The target is the bifunctional pyr operon transcriptional regulator/uracil phosphoribosyltransferase PyrR from Verrucomicrobiota.

Target sequence: MTTAQPPSHEEIAEAINRLVLDLAEAYSESENVVVIAIARGGVELGKRISSALGDKLGREIPCGVVDISFHRDDISSNPVPHIQTFANLPFDVEEKTVILVDDVIFSGRSVRAALNEIFDQGRPKKVSLAVLIDRGGRSLPIQADFTGMTLKLASNELIKVYLDDSSSSEDSVSITS

Starting antibody Fv, with VH and VL each numbered sequentially: VH: QVQLVQSGAELKKPGSSVKVSCKASGYTFTFHTMNWVKQAPGQGLEWIGRIFPLDGFIHYNQDFKDKATLTVDKSTNTAYMELSSLRSEDTAVYYCARGENMYAADWGQGTLVTVSS VL: DIQMTQSPSTLSASVGDRVTITCKASENIEISLSWYQQKPGKAPKLLIYGASTLQTGVPSRFSGSGSGTDFTLTISSLQPDDFATYYCGQYYVVPLTFGQGTKVEVK

In silico complex, binder last:
Amino acid sequence: MTTAQPPSHEEIAEAINRLVLDLAEAYSESENVVVIAIARGGVELGKRISSALGDKLGREIPCGVVDISFHRDDISSNPVPHIQTFANLPFDVEEKTVILVDDVIFSGRSVRAALNEIFDQGRPKKVSLAVLIDRGGRSLPIQADFTGMTLKLASNELIKVYLDDSSSSEDSVSITS
Amino acid sequence: QVQLVQSGAELKKPGSSVKVSCKASGYTFTFHTMNWVKQAPGQGLEWIGRIFPLDGFIHYNQDFKDKATLTVDKSTNTAYMELSSLRSEDTAVYYCARGENMYAADWGQGTLVTVSS
Amino acid sequence: DIQMTQSPSTLSASVGDRVTITCKASENIEISLSWYQQKPGKAPKLLIYGASTLQTGVPSRFSGSGSGTDFTLTISSLQPDDFATYYCGQYYVVPLTFGQGTKVEVK
Repeated sequence: MTTAQPPSHEEIAEAINRLVLDLAEAYSESENVVVIAIARGGVELGKRISSALGDKLGREIPCGVVDISFHRDDISSNPVPHIQTFANLPFDVEEKTVILVDDVIFSGRSVRAALNEIFDQGRPKKVSLAVLIDRGGRSLPIQADFTGMTLKLASNELIKVYLDDSSSSEDSVSITS
Repeated sequence: QVQLVQSGAELKKPGSSVKVSCKASGYTFTFHTMNWVKQAPGQGLEWIGRIFPLDGFIHYNQDFKDKATLTVDKSTNTAYMELSSLRSEDTAVYYCARGENMYAADWGQGTLVTVSS
Repeated sequence: DIQMTQSPSTLSASVGDRVTITCKASENIEISLSWYQQKPGKAPKLLIYGASTLQTGVPSRFSGSGSGTDFTLTISSLQPDDFATYYCGQYYVVPLTFGQGTKVEVK
């Protein structure tokens, strides 16, 4: 019997609030802070974090997107990987303090691909990782610097995060096997 | 849809105080600052300050630091601004406005505060 | 504090005219500039943020341009609904500051 239950929309909101406060504490003295969200799951989270963090710190925090949806995560079973990434960044990454955001960290492959794309654009001063959910199941030595919640899921369990663009009362997480 | 509903007009005597409310709905109250803006009759917009409802942290305009006190009630999604030691110069319409990464995005309908001797 | 200076203070125009309002910041604010429309007895309404990004629901006849210290709001063809006072505001850093306003009135 699994004991993992999906969080309520109140628990999701509380976790996002904690992420914002932790990030504000960590970056209160930093200049040139930007957010980069990993598409598609991280986009709404990135927008919420950049907006709330900017409000908290009293300065604008831009939010950009890295889309890695064409990346082949299963490279070991297919020796010819399809590597296609796309970045929509309204800022130069050079010398920026980057907060990389995703909704869920699993294997770590998406984070690695996003880091590759960011460093192809320039050389940030620092990159930190913030995720809403760490579900376990890493295949790489990658860990988020800021985690909203930890859900230990079995290898056959799938997790989907939905963050509504209008109302947080519609936010949900589903876990299926 | 975002809604900000402010309390009604106030008629006050010099030296008294007033507390204006701003009830928010249609968004997550703790994710956004609530800003307060003054508009004196026939004048432009003057930012008073903002409060971050999550932890109550406040940025004040220095000009209002001794005039305004900002608070929130998270249980009712309501922001408050109290103006103390009212003078005729405090006669104005006062707006609350939801912050979106620093800029004021959605505005309340305004509350007229009239200070007359 | 960053001072915002609008010009002109008042502008007389007719329906169909192209209207241009300028806003100058005392310091570089990059693109952290918003434009607001206000009609008598009403709250300000956000038109543009990020200097040039149109808020959802705002008619496409409104546009913004500029960066750094010099910004422009343009109404390509003035409509009866557009007679109002317009404010720019910077949100680069607290304290937030606004221009003095530009009243667009019937010629």

Every structure and binding outcome here is a computational prediction, and none comes from an experiment.

The first candidate makes the replacement VH D55N, at an aspartate that rests against target L21 and forms a salt bridge with target K56. This leaves the predicted hold on the target far looser than the starting design's. The variant cannot be placed reliably, so its contacts are unknown, but losing the charge that pairs with the lysine is a plausible cause. The starting design remains the incumbent.

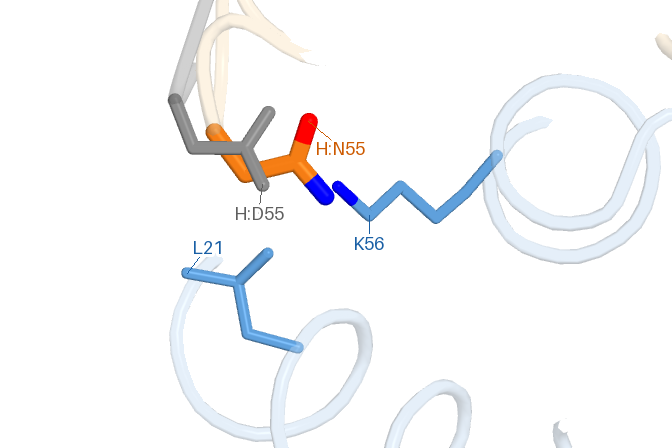
VH D55N is laid onto the starting pose, with the old side chain gray, the new one orange, and target L21 and K56 blue. Only one of the repeated predictions is pictured each time, with dashes for its possible hydrogen bonds; a bond that most other predictions lack is treated as absent in the text.

The next candidate combines VH T28L, VH F31L and VL Y92A. VH T28 hydrogen-bonds to target S168, VH F31 lies against target A13, I16, N17 and R48, and VL Y92 grazes target R59 and E60. The predicted binding verdict is greatly improved, and all three replacements enter the incumbent. VH L28 now meets target R48, S167 and S168, VH L31 meets target A52, and VL A92 stays peripheral. VH T33 gains a hydrogen bond to target D55, while VH R50 loses its salt bridge to that residue. The interface seems to resettle, and no single replacement can take the credit.

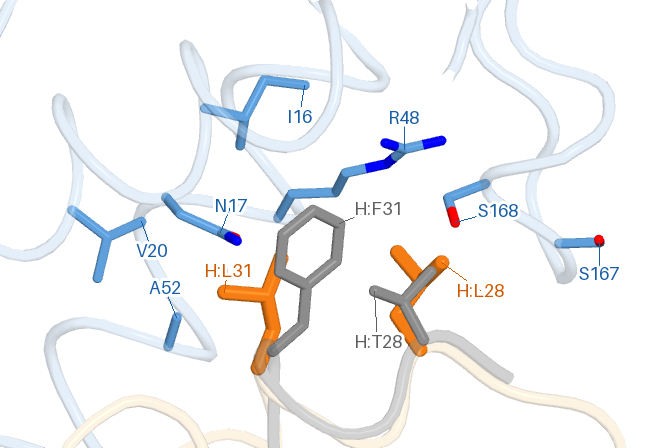
VH F31L and T28L are shown with target I16, N17, V20, R48, A52, S167 and S168.

Under evaluation next is VH F52D, which removes a ring lying against target A52, D55 and K56. The resulting binder is predicted to be far looser than the incumbent. The aspartate forms a salt bridge with target K56, but VH L28 and L31 lose their respective contacts with target R48 and A52. A new charge pair apparently cannot make up for the ring's broad nonpolar surface.

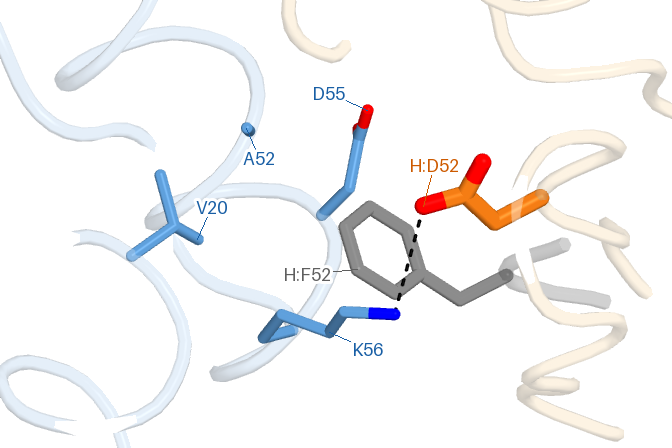
VH F52D is shown with target V20, A52, D55 and K56.

VH Y27F, L31V and F52I come together. VH Y27 skims target S166, VH L31 touches target A52, and VH F52 covers target A52, D55 and K56. The trio leaves the modelled hold far looser than the incumbent's. Neither VH F27 nor VH V31 keeps a consistent contact, and VH I52 reaches target D55 and K56 but not A52. Smaller side chains may leave this helix poorly covered, though their effects cannot be separated.

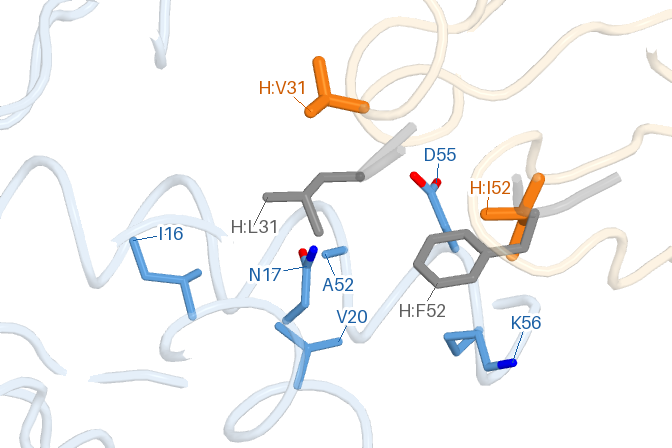
VH F52I and L31V appear with target I16, N17, V20, A52, D55 and K56.

VH F57I changes a ring that only brushes target K56. The computed verdict on binding is worsened, so the incumbent stays. Isoleucine brushes the lysine too, while VH F52 loses contact with target A52 and VH M102 with target E60. The branched nonpolar side chain offers the lysine's charged tip nothing and may unsettle its neighbours.

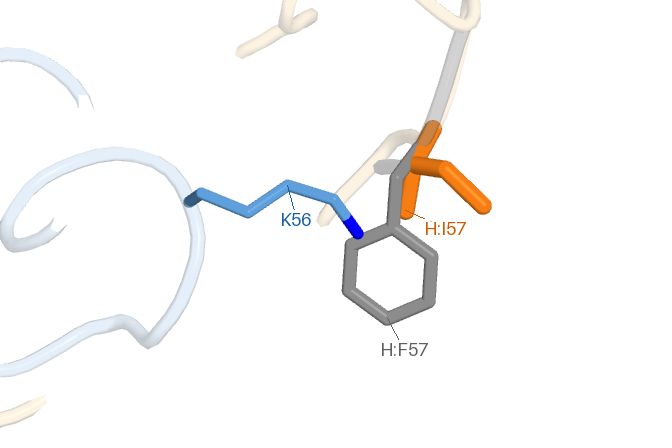
VH F57I is shown beside target K56.

VH F57S replaces the same ring, with its glancing contact on target K56. This candidate is predicted to bind more tightly than the incumbent and takes its place. The serine hydrogen-bonds to target K56, which suggests that a small polar partner for the lysine is more useful here than nonpolar bulk.

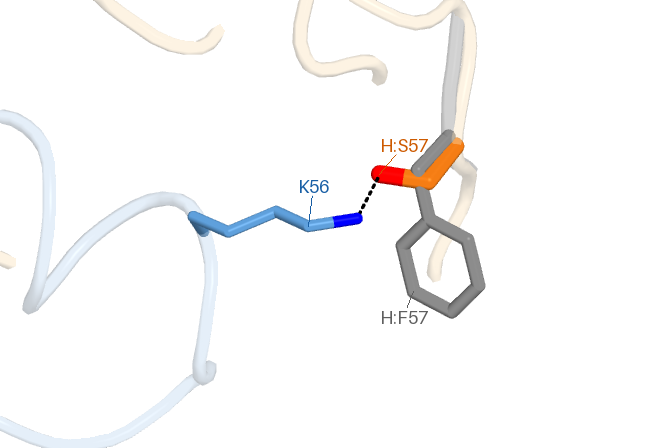
VH F57S is shown beside target K56.

VH M102Q alters a methionine that lies along target loop residues G58, R59 and E60 and hydrogen-bonds through its backbone to target D55. The replacement leaves the predicted hold looser than the incumbent's. Glutamine adds a hydrogen bond to the backbone of target R59 but gives up target E60, and VH R50, F52 and D55 also shed contacts. In this setting the new bond seems not to repay those losses.

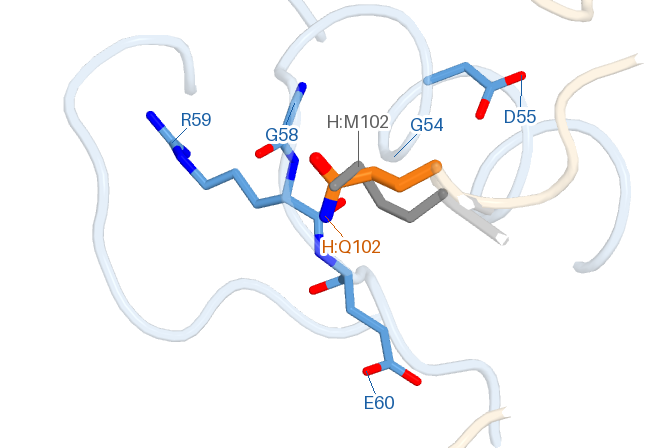
VH M102Q appears with target G54, D55, G58, R59 and E60.

VH N101Y replaces an asparagine that nestles against target S51, E60 and I61. It bonds to the backbone of target I61, and its own backbone bonds to target S51 and D55. The predicted verdict is greatly worsened binding. Tyrosine touches the same neighbours but loses the hydrogen bonds to target S51 and I61. A long, rigid ring probably cannot reproduce the short amide's bonding geometry.

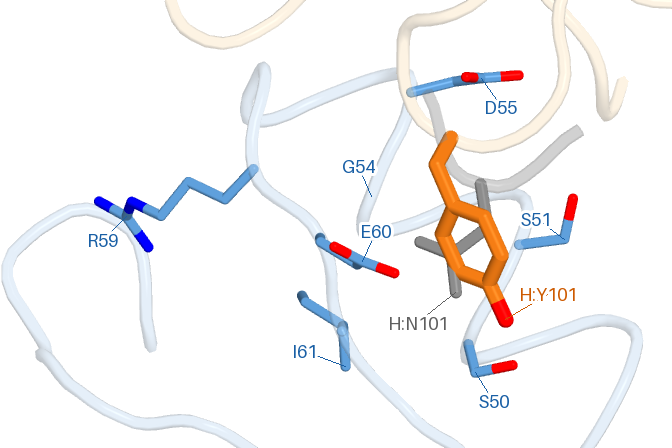
VH N101Y is shown among target S50, S51, G54, D55, R59, E60 and I61.

The next candidate is VH T33I, at a threonine that touches target D55 and hydrogen-bonds to it through both backbone and hydroxyl. The result is computed to be a far looser binder than the incumbent. Isoleucine keeps the backbone bond and the contact but has no hydroxyl. Pressing a nonpolar group against a carboxylate is probably costly, since it displaces water without replacing water's hydrogen bonds.

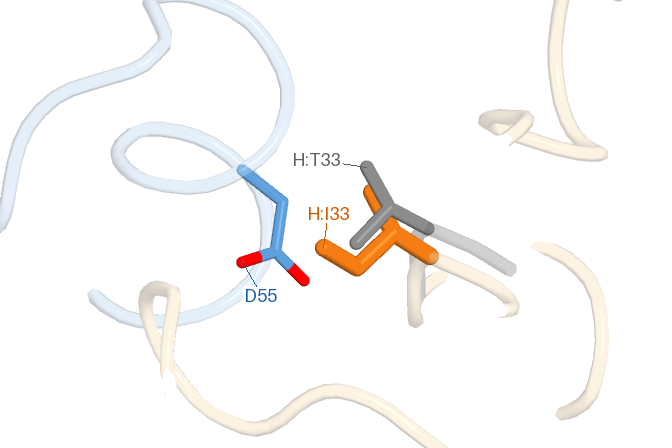
VH T33I is shown beside target D55.

VH N101V returns to the asparagine that engages target S51, D55, E60 and I61. It leaves the expected hold far looser than the incumbent's. No dependable bound arrangement emerges, so contacts cannot explain the result. Valine, like tyrosine, lacks the amide, which fits the idea that this group matters.

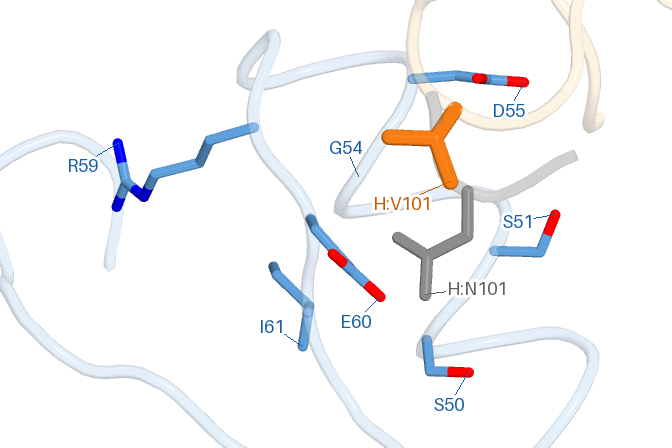
VH N101V is shown among target S50, S51, G54, D55, R59, E60 and I61.

VH T33G removes the threonine side chain that touches and bonds to target D55. The modelled binding verdict is improved, and glycine joins the incumbent. The backbone bond to target D55 survives, and VH F52 gains contact with target V20. The hydroxyl thus appears dispensable. Read alongside the isoleucine result, this suggests that the aspartate tolerates a bonding side chain, suffers from a purely nonpolar one, and does best with room.

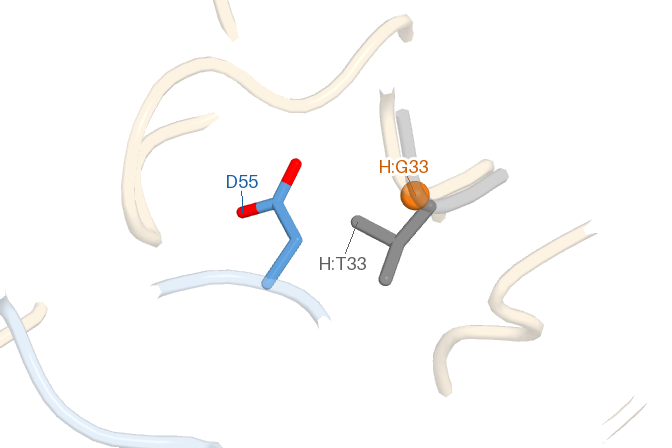
VH T33G is shown beside target D55.

VH S57E, VH N101H and VL Y91R are evaluated together. The serine bonds to target K56, the asparagine engages target S51, D55, E60 and I61, and the tyrosine leans on target E60. The resulting binder is predicted to be far looser than the incumbent. VH E57 and VL R91 form salt bridges with target K56 and E60 respectively, but VH H101 shifts to target S50 and S51, leaving its other partners. Losing the asparagine is a reasonable suspect, although this candidate does not isolate it.

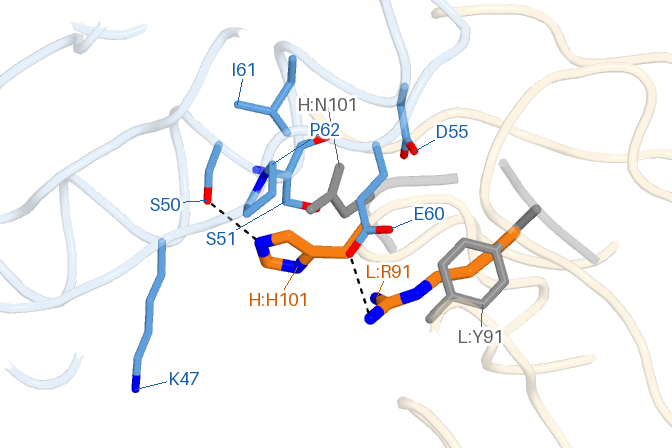
VH N101H and VL Y91R appear with target K47, S50, S51, D55, E60, I61 and P62.

Another candidate joins VH L28T, VH M102Q and VL S32A. The leucine touches target R48, S167 and S168, the methionine spans target G54, G58, R59 and E60, and the serine bonds to target E60. Together they leave the predicted hold tighter, and all enter the incumbent. VH T28 again bonds to target S168, and VH Q102 bonds to the backbone of target G58 and R59. VL A32 rests on target E60, which gains a backbone-to-backbone bond with VL A92. Since glutamine alone was unfavorable earlier, either its surroundings now suit it or the other replacements outweigh its cost.

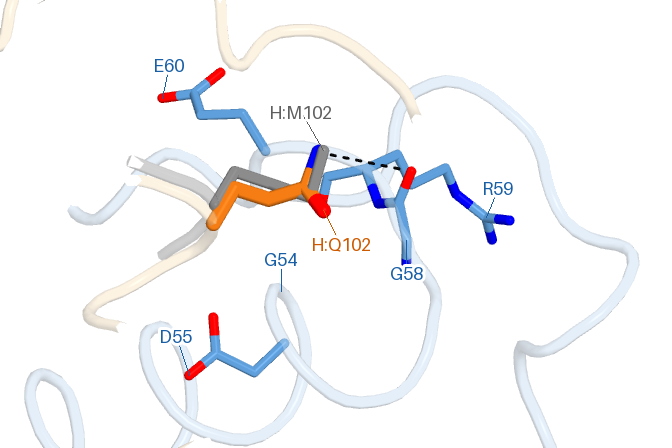
VH M102Q is drawn with target G54, D55, G58, R59 and E60.

Next come VH F52L, VH Q102M and VL A92L. The ring covers target V20, A52, D55 and K56, the glutamine bonds to the backbone of target G58 and R59, and the alanine shares a backbone bond with target E60. The computed binding verdict is worsened, and the incumbent stands. VH L52 retains only target K56, VH M102 trades the glutamine's side-chain bonds for contact with target E60, and VL L92 keeps the backbone bond. Reduced coverage would match the other losses of the ring, but the blame may be shared.

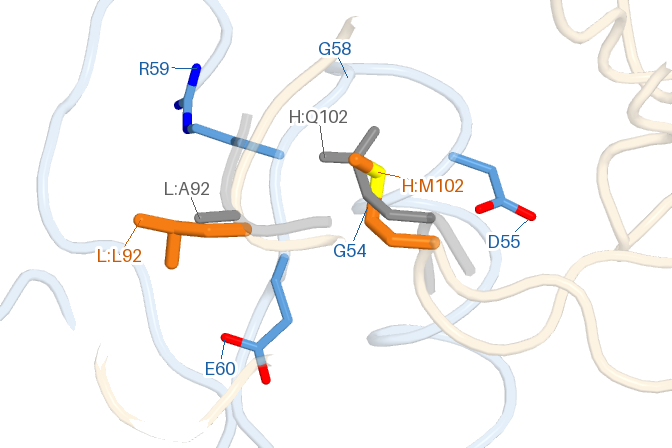
VH Q102M and VL A92L appear with target G54, D55, G58, R59 and E60.

VL V93Y changes a valine that scarcely reaches target G58 and R59. The candidate is predicted to bind about as tightly as the incumbent, which is retained. Tyrosine settles against target R59, but this extra contact seems to add little.

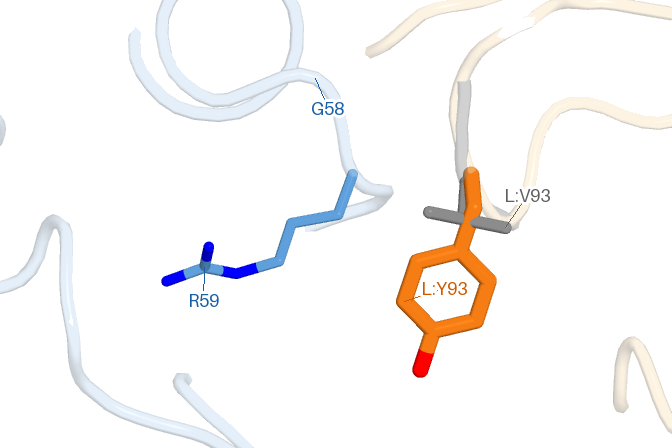
VL V93Y is shown with target G58 and R59.

The best design overall carries VH F31L, T33G, F57S and M102Q with VL S32A and Y92A, and is predicted to bind far more tightly than the starting design, through a confidently modelled interface.

Final sequence: VH: QVQLVQSGAELKKPGSSVKVSCKASGYTFTLHGMNWVKQAPGQGLEWIGRIFPLDGSIHYNQDFKDKATLTVDKSTNTAYMELSSLRSEDTAVYYCARGENQYAADWGQGTLVTVSS VL: DIQMTQSPSTLSASVGDRVTITCKASENIEIALSWYQQKPGKAPKLLIYGASTLQTGVPSRFSGSGSGTDFTLTISSLQPDDFATYYCGQYAVVPLTFGQGTKVEVK

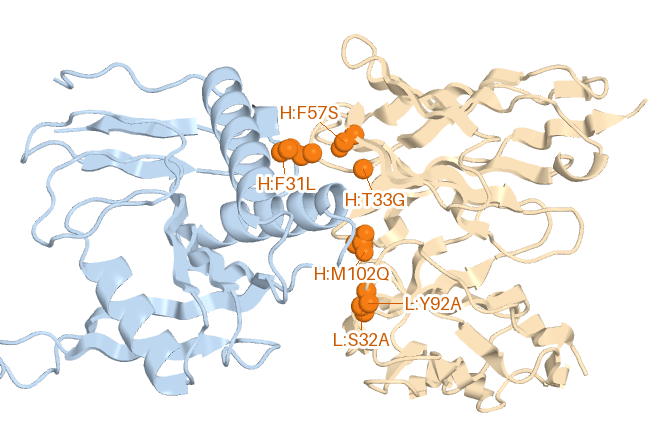
The whole final complex shows the target in pale blue and the binder in pale orange, with side chains that differ from the start as orange spheres.

The predictions favor a binder that grips the target helix from S51 to K56 and the following loop from G58 to I61, while reaching target N17, V20 and L21. The clearest preferences are an aromatic ring at VH 52 to cover the helical surface, an acidic side chain at VH 55 to pair with target K56, and asparagine at VH 101 to bond to the target backbone. Small residues are favored nearby, with glycine at VH 33 beside target D55 and serine at VH 57 beside target K56. Leucine at VH 31, glutamine at VH 102 and alanines at VL 32 and 92 are supported only in combination.

The predictions argue against neutralizing VH D55, giving up VH F52 or N101, or placing branched nonpolar bulk at VH 33 or 57. They also disfavor gaining a salt bridge at the expense of close packing and backbone hydrogen bonds.